# Designing a minibinder for the tellurite resistance protein TerB

The binder covers a largely helical surface of TerB from Rhizobiaceae. Much of it is the target's N-terminal helix, where aromatic and aliphatic side chains lie among charged ones, and the rest comes from neighbouring helices and loops.

Target sequence: MALEWLKTNFAAAKKAALDEVGKYKNAKFHEGVIAACAKMAYADGIVDPKEKQKMMGFIQNSDVLSVFKIEDSITLWKKWAAKYDNDKDFADMEALQAIGKNKADSGAARTLVRVVILVANSDNNFDKDEVKSAVEICRELGLDPSEFNLAA

Starting binder: MDVFKILNKYEARLLRAFERFEKYEIPDEEVRREIRAMRAKIEELLPAIKNDPNYGMYFKLLVSYYPIVERAQELIDELAREQEEERRNQ

This is the structural model for those sequences.
């Protein structure tokens, strides 16, 4: 009784906090988020198989990404990771295109940036390559990086 | 900083402690220690998030967690009393 009450109420608190992200969930927003996560993960160039497996585990356990169906997130991550492994420069261009599909909805665009920063910062500290990638994402979405406390 | 990840760690510890207490495996003081730890972490995180791009979402999460932690204190008080009553009736 007590244990189940606590489980239910902690879950409800997390769901309520995530409602802002959840209201933008659709295929376009979902792919933009995962493409941006891949761009951030590949910001310094190469991601070896061990790092890719670590990111897969993170995607499976992330609360903010739980607004999406986990099977779809895994599929999208594998798609974008494969693109980056094949050709980082082309993958960056395609990722920015996928991200940019969210530009017309200012609320979705801002939420995408916030989610991606949260995801990228989950194992601690942004590095300079990740900041640069986040700034590029902001610019693709027509957003000012200073709005998100990204360094100038 | 991922406030969800931090709170999940404390939540898992608290839920585990309640489970073990209900199974008569640990004393209520171990549950109360986890309640105090989570409360302290919430109070530490509230000022720490003020410049985070995700401040709004984190603030909502932390303020939603706080009454749940206070209710957990009430629940362990009730459960501890019930266990003592059961022991006395053996």
């Amino acid at each position: 009784m007590a244990l189940e009450w606590l489980k239910t109420n902690f879950a409800a608190a997390k769901k309520a906090a995530l409602d802002e992200v959840g209201k933008y969930k659709n295929a376009k927003f979902h792919e933009g988020v995962i493409a941006a996560c891949a761009k951030m993960a590949y910001a310094d160039g190469i991601v070896d198989p061990k790092e890719k497996q670590k990111m897969m585990g993170f995607i499976q356990n992330s609360d903010v990404l739980s607004v999406f169906k986990i099977e779809d997130s895994i599929t999208l991550w594998k798609k974008w990771a494969a693109k980056y492994d094949n050709d980082k420069d082309f993958a960056d261009m395609e990722a920015l295109q996928a991200i940019g599909k969210n530009k017309a909805d200012s609320g979705a665009a801002r939420t995408l940036v916030r989610v991606v920063i949260l995801v990228a910062n989950s194992d601690n500290n942004f590095d300079k390559d990740e900041v640069k990638s986040a700034v590029e994402i902001c610019r693709e979405l027509g957003l000012d990086p200073s709005e998100f406390n990204l360094a100038a | 900083m991922d406030v969800f990840k931090i709170l999940n760690k404390y939540e898992a510890r608290l839920l585990r402690a309640f489970e073990r207490f209900e199974k008569y495996e640990i004393p209520d003081e171990e549950v109360r220690r986890e309640i105090r730890a989570m409360r302290a972490k919430i109070e530490e995180l509230l000022p720490a998030i003020k410049n985070d791009p995700n401040y709004g979402m984190y603030f909502k999460l932390l303020v939603s967690y706080y009454p749940i932690v206070e209710r957990a204190q009430e629940l362990i008080d009730e459960l501890a009393r019930e266990q003592e009553e059961e022991r006395r009736n053996q």

The 90-residue binder meets this surface mainly through helices 1 and 3. Every structure and outcome here comes from a computer prediction, not a measurement. Each candidate is compared with the parent sequence, the best design up to that point.

## Candidate 1

Is the binder expected to attach better after changing leucine 61 to tryptophan?

Prediction: No, less well, so the parent sequence stays. In helix 3, Leu61 rests against target Lys14 and Ala17. Tryptophan keeps these contacts and adds target Ala13, but binder Glu11 loses its salt bridge to Lys14, and binder Asp2 and Tyr65 also lose contacts. The bulky ring may disturb the surrounding fit.

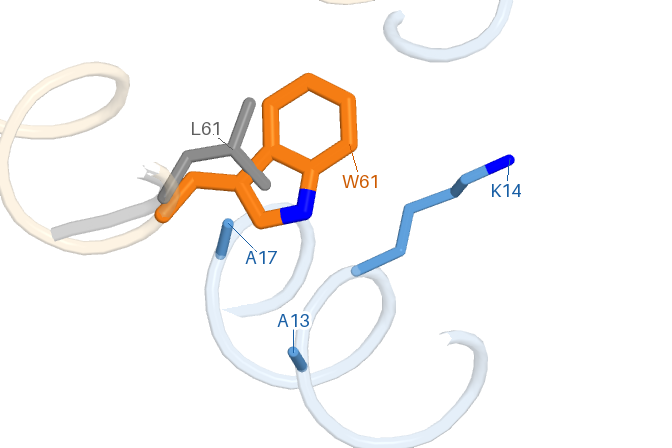
Leucine 61 (gray) to tryptophan (orange), with target Ala13, Lys14 and Ala17 in blue. In every panel, a dashed line is a polar contact in that particular model; the discussion ignores those that don't recur across predictions.

## Candidate 2

True or false: combining glutamate 19 to isoleucine, methionine 57 to tryptophan and alanine 72 to tyrosine strengthens predicted binding.

Prediction: False; binding weakens, and the edits are dropped. Binder Ile19 still meets target Leu3, and binder Tyr72 settles against target Leu6. Binder Trp57 trades target Ala17 for a broader patch including Leu18, Val21 and Leu118. Meanwhile, binder Leu14 and Phe18 lose target Phe10 and Leu6, respectively. No single edit can be blamed.

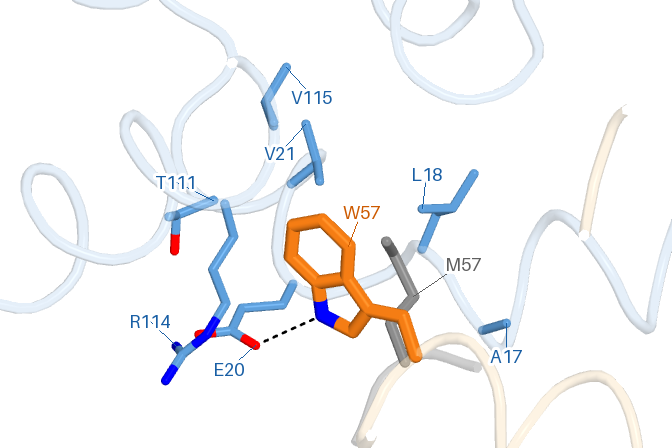
Methionine 57 to tryptophan, with target residues including Leu18, Glu20 and Val21.

## Candidate 3

A quick check on serine 64 to glycine: gain, loss or wash?

Prediction: A gain, and Gly64 is carried forward. Serine in helix 3 sits against target Ala13, which glycine only grazes, and binder Tyr65 loses target Lys14. Removing the side chain may let the helices settle more comfortably, though no new contact shows this.

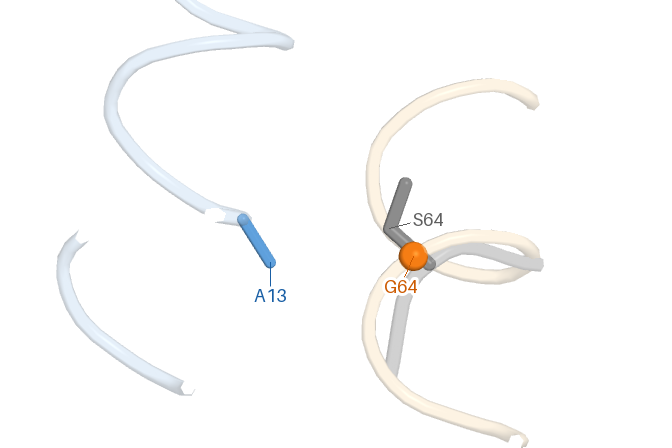
Serine 64 to glycine, beside target Ala13.

## Candidate 4

Would a candidate with methionine 1 to glutamine, phenylalanine 4 to arginine and leucine 61 to valine be preferred over the parent sequence?

Prediction: No, the parent sequence binds far better and stays. There, the backbone of binder Met1 hydrogen-bonds to target Asn124, while binder Phe4 and Leu61 both lie against target Lys14. The candidate cannot be placed reliably on the target. Arginine near Lys14 could be repelled, but that edit is not isolated.

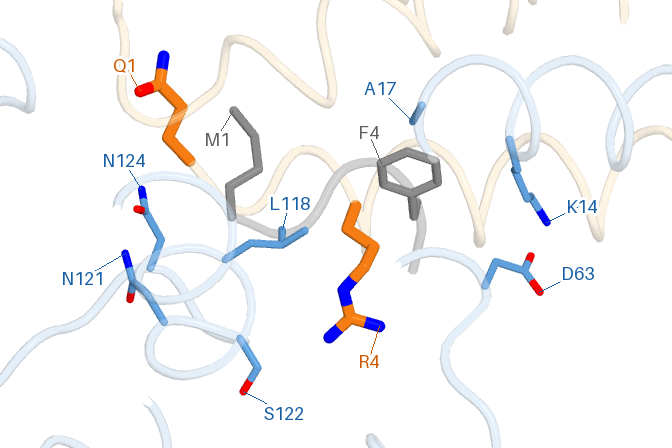
Phenylalanine 4 to arginine and methionine 1 to glutamine, with target residues including Lys14, Asp63 and Asn124.

## Candidate 5

Is any binding penalty expected from proline 53 to isoleucine?

Prediction: Yes, a penalty, so proline stays. In the loop before helix 3, its backbone hydrogen-bonds to target Arg114 and its ring touches target Phe148. Isoleucine leans on target Arg114, Ile117 and Phe148 but lacks that bond. Binder Asn51 and Asn54 also lose contacts, suggesting that the loop shifts.

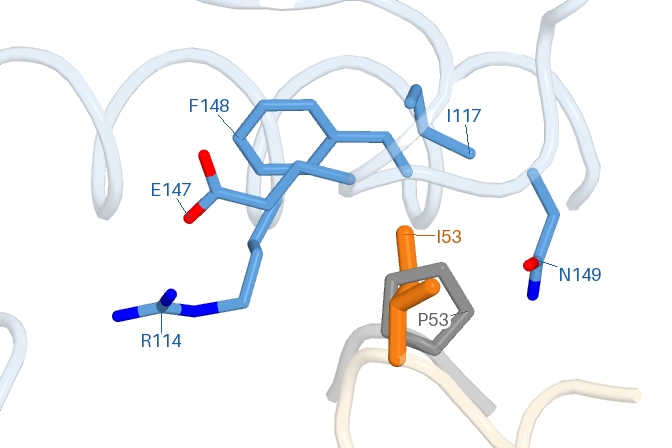
Proline 53 to isoleucine, near target Arg114, Ile117 and Phe148.

## Candidate 6

Does the modelled binder attach better after changing aspartate 2 to glycine?

Prediction: No, far less well, and the edit is discarded. Asp2, in the binder's opening loop, touches target Ser122, whereas glycine finds no lasting partner. Binder Met57 gains target Leu18. Glycine may loosen the start of helix 1, but the contacts alone hardly explain so large a loss.

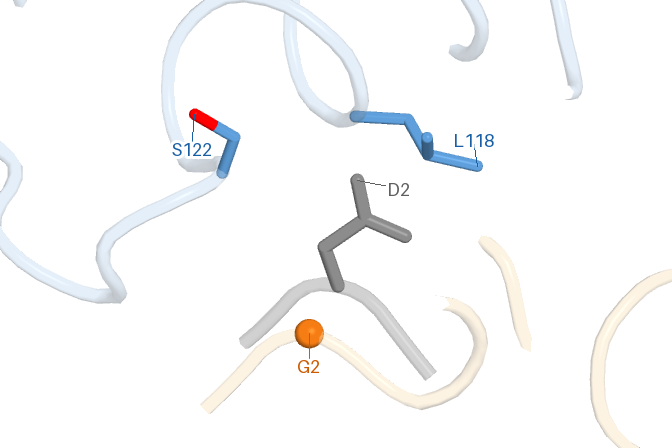
Aspartate 2 to glycine, with target Leu118 and Ser122.

## Candidate 7

True or false: phenylalanine 59 to histidine strengthens computed binding.

Prediction: True, binding improves, and His59 joins the parent sequence. Neither side chain at this helix 3 position touches the target consistently, so the contacts leave the gain unexplained.

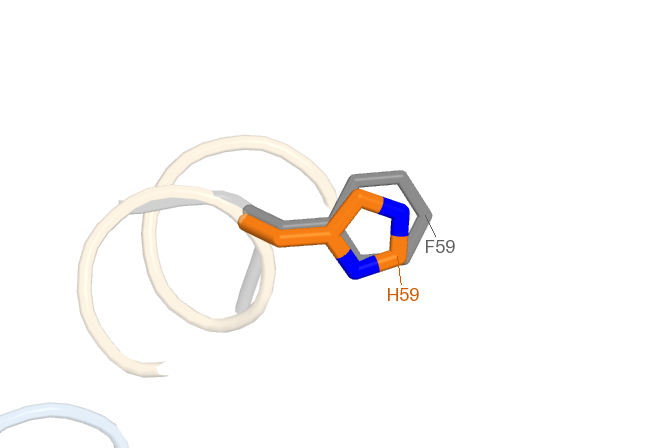
Phenylalanine 59 to histidine, with no target residue near enough to draw.

## Candidate 8

Proline 53 to isoleucine, glycine 56 to aspartate and leucine 75 to arginine together: gain, loss or wash?

Prediction: A gain, and all three are kept. Binder Ile53 again meets target Arg114, Ile117 and Phe148, this time retaining the backbone hydrogen bond to Arg114. In helix 3, Asp56 brings a like charge near target Glu20, where glycine had no partner, and Arg75 keeps target Ala2 but gives up Trp5 and Leu6. Binder Asp2 gains target Leu118, while binder Asn51 and Asn54 lose hydrogen bonds. Ile53 alone fares worse in candidate 5, so its value may depend on context, and the credit belongs to the combination.

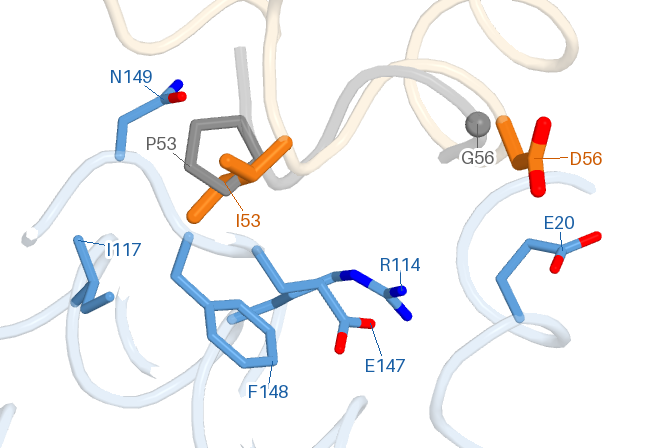
Proline 53 to isoleucine and glycine 56 to aspartate, near target Glu20, Arg114, Ile117 and Phe148.

## Candidate 9

Would arginine 71 to lysine be preferred for engaging the target?

Prediction: No, the parent sequence binds far better and is retained. Both side chains reach from helix 3 to target Trp5, though binder Met57 loses target Val64. Since the charge is unchanged, arginine's flat guanidinium group may suit the indole ring better than lysine's amine does.

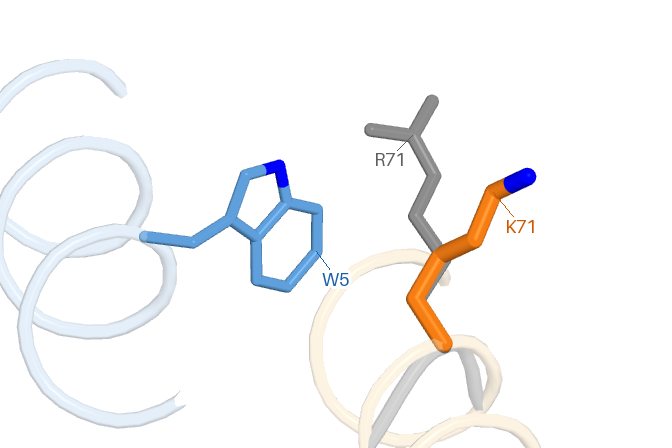
Arginine 71 to lysine beside target Trp5, with the old binder overlaid on the new pose.

## Candidate 10

Does lysine 5 to histidine carry any predicted binding penalty?

Prediction: Yes, so lysine stays. From helix 1, Lys5 forms a salt bridge with target Asp63 and a hydrogen bond to the backbone of target Asn61. Histidine, shorter and mostly neutral, merely brushes Asp63, probably lacking the necessary reach and charge. Binder Met57 and Lys60 also lose target Glu20.

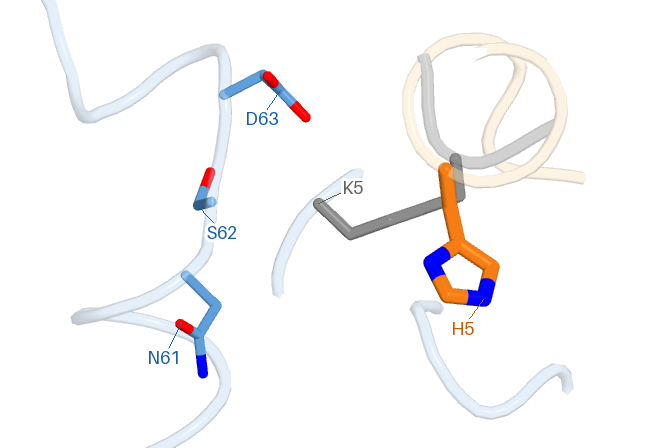
Lysine 5 to histidine, with target Asn61, Ser62 and Asp63.

## Candidate 11

Is attachment expected to improve with glutamate 11 to valine, methionine 57 to asparagine and glycine 64 to serine?

Prediction: No, it is far weaker, and none is kept. In the parent sequence, Glu11 pairs with target Lys14, Met57 lies against target Ala17, Glu20 and Val64, and Gly64 skims target Ala13. The candidate has no dependable bound arrangement. Lost charge, lost hydrophobic surface and the restored serine could each contribute.

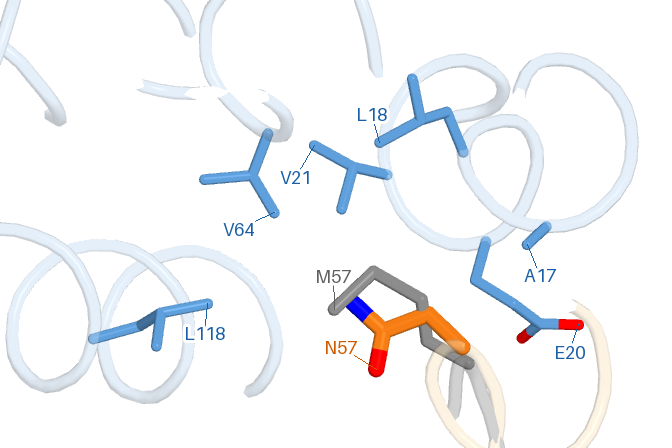
Methionine 57 to asparagine, overlaid on the earlier pose near target Ala17, Glu20 and Val64.

## Candidate 12

True or false: phenylalanine 4 to histidine, glutamate 22 to leucine and isoleucine 53 to valine together strengthen modelled binding.

Prediction: False; binding becomes much weaker, and the parent sequence stands. Binder His4 gives up phenylalanine's contacts with target Lys14, Leu18 and Asp63, and binder Leu22 loses a glancing touch with the target's N-terminus. Binder Val53 trades target Ile117 and Phe148 for Val115 and Leu118, losing its backbone hydrogen bond. These effects cannot be separated.

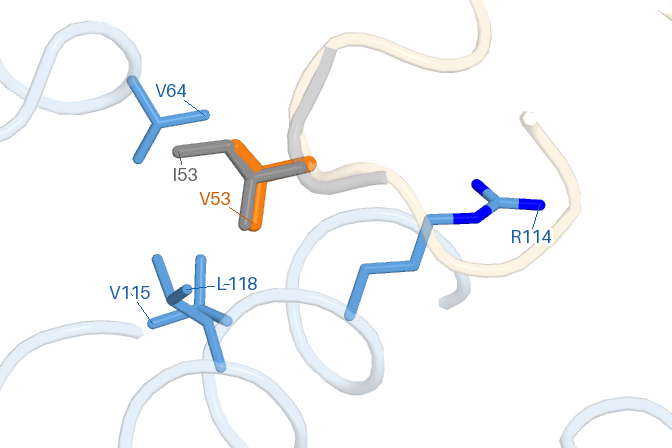
Isoleucine 53 to valine near target Arg114, Val115 and Leu118, with the old binder overlaid on the new pose.

## Candidate 13

Is glutamate 11 to lysine a gain, a loss or a wash?

Prediction: A large loss, so glutamate stays. In helix 1, Glu11 rests on target Phe10 and forms a salt bridge with target Lys14. With lysine, the binder docks differently, pairing Lys11 with target Asp87 and Asp89. Repulsion from Lys14 plausibly disfavors the original site.

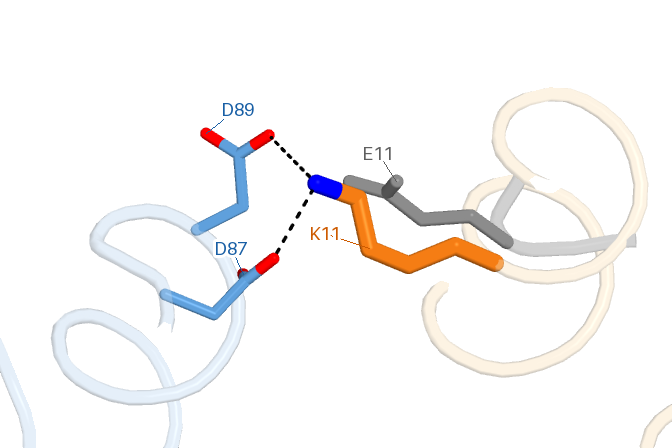
Glutamate 11 to lysine with target Asp87 and Asp89, the old binder overlaid on the new pose.

## Candidate 14

Would lysine 5 to serine be preferred over the parent sequence?

Prediction: No, the parent sequence binds better and remains. Serine loses lysine's links to target Asn61 and Asp63, and binder Met57 and Lys60 again lose target Glu20. As with histidine, this suggests that the position needs a long, positive side chain.

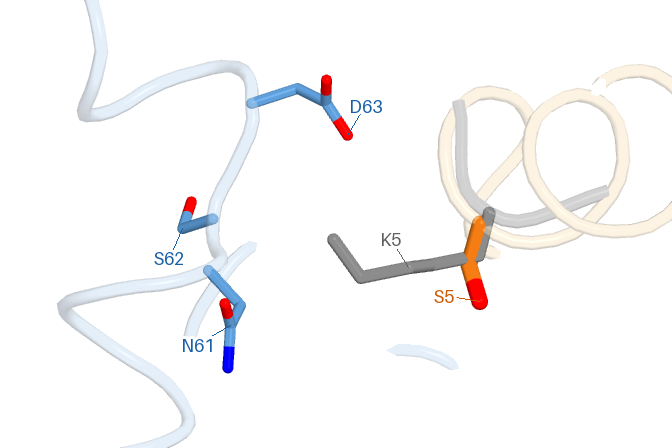
Lysine 5 to serine, with target Asn61, Ser62 and Asp63.

## Candidate 15

Is there any computed binding penalty from glutamate 19 to isoleucine alone?

Prediction: Yes, and the edit is dropped. Either side chain in helix 1 touches target Leu3, so the more hydrophobic one finds no new partner. Elsewhere, binder Tyr58 and Tyr65 gain contacts while binder Asp2, Leu14 and Met57 lose some, which may reflect a less favorable overall fit.

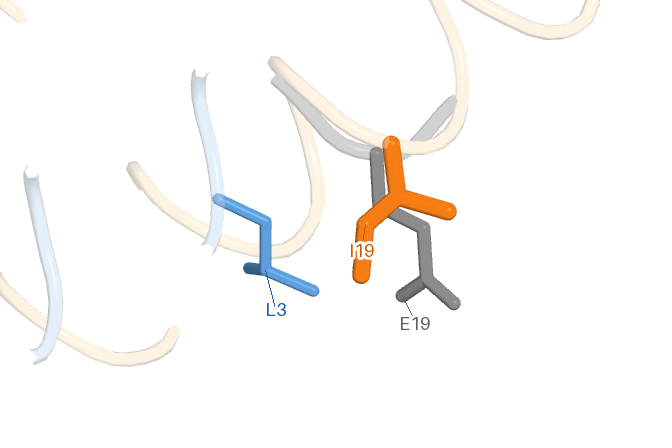
Glutamate 19 to isoleucine, beside target Leu3.

## What this target wants from a binder

Candidate 8 is the best design overall, with a confidently modelled interface and far better predicted binding than the start. It carries Ile53, Asp56, His59, Gly64 and Arg75.

Final binder: MDVFKILNKYEARLLRAFERFEKYEIPDEEVRREIRAMRAKIEELLPAIKNDINYDMYHKLLVGYYPIVERAQERIDELAREQEEERRNQ

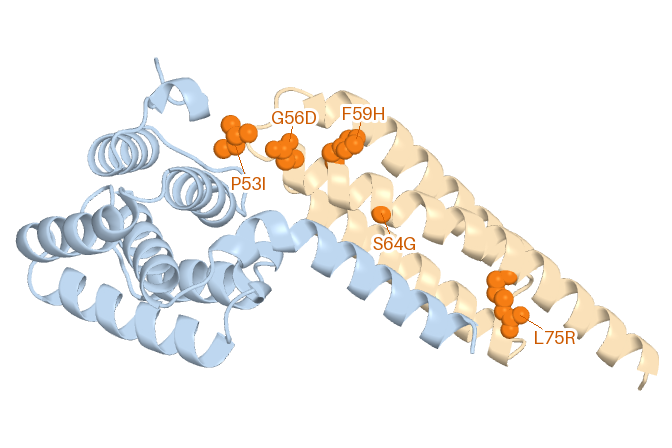
The final complex, with the target pale blue, the binder pale orange and side chains that differ from the start as orange spheres.

In binder helix 1, the predictions favor complementary charges: Lys5 facing target Asp63, and Glu11 facing target Lys14. Hydrophobic binder residues Phe4, Leu14, Leu15 and Phe18 cover the target's N-terminal helix, although none is tested alone. In helix 3, the predictions favor leucine over tryptophan at 61, glycine over serine at 64, histidine over phenylalanine at 59, and arginine at 71 against target Trp5. Binder Met57 is supported only by grouped edits, and Ile53 is favored only in a combination that preserves its backbone hydrogen bond.

The predictions argue against reversing the charge at binder position 11, shortening Lys5, or replacing Asp2 with glycine, Glu19 with isoleucine or Arg71 with lysine. They also disfavor added bulk that wins local contacts at the expense of those already in place.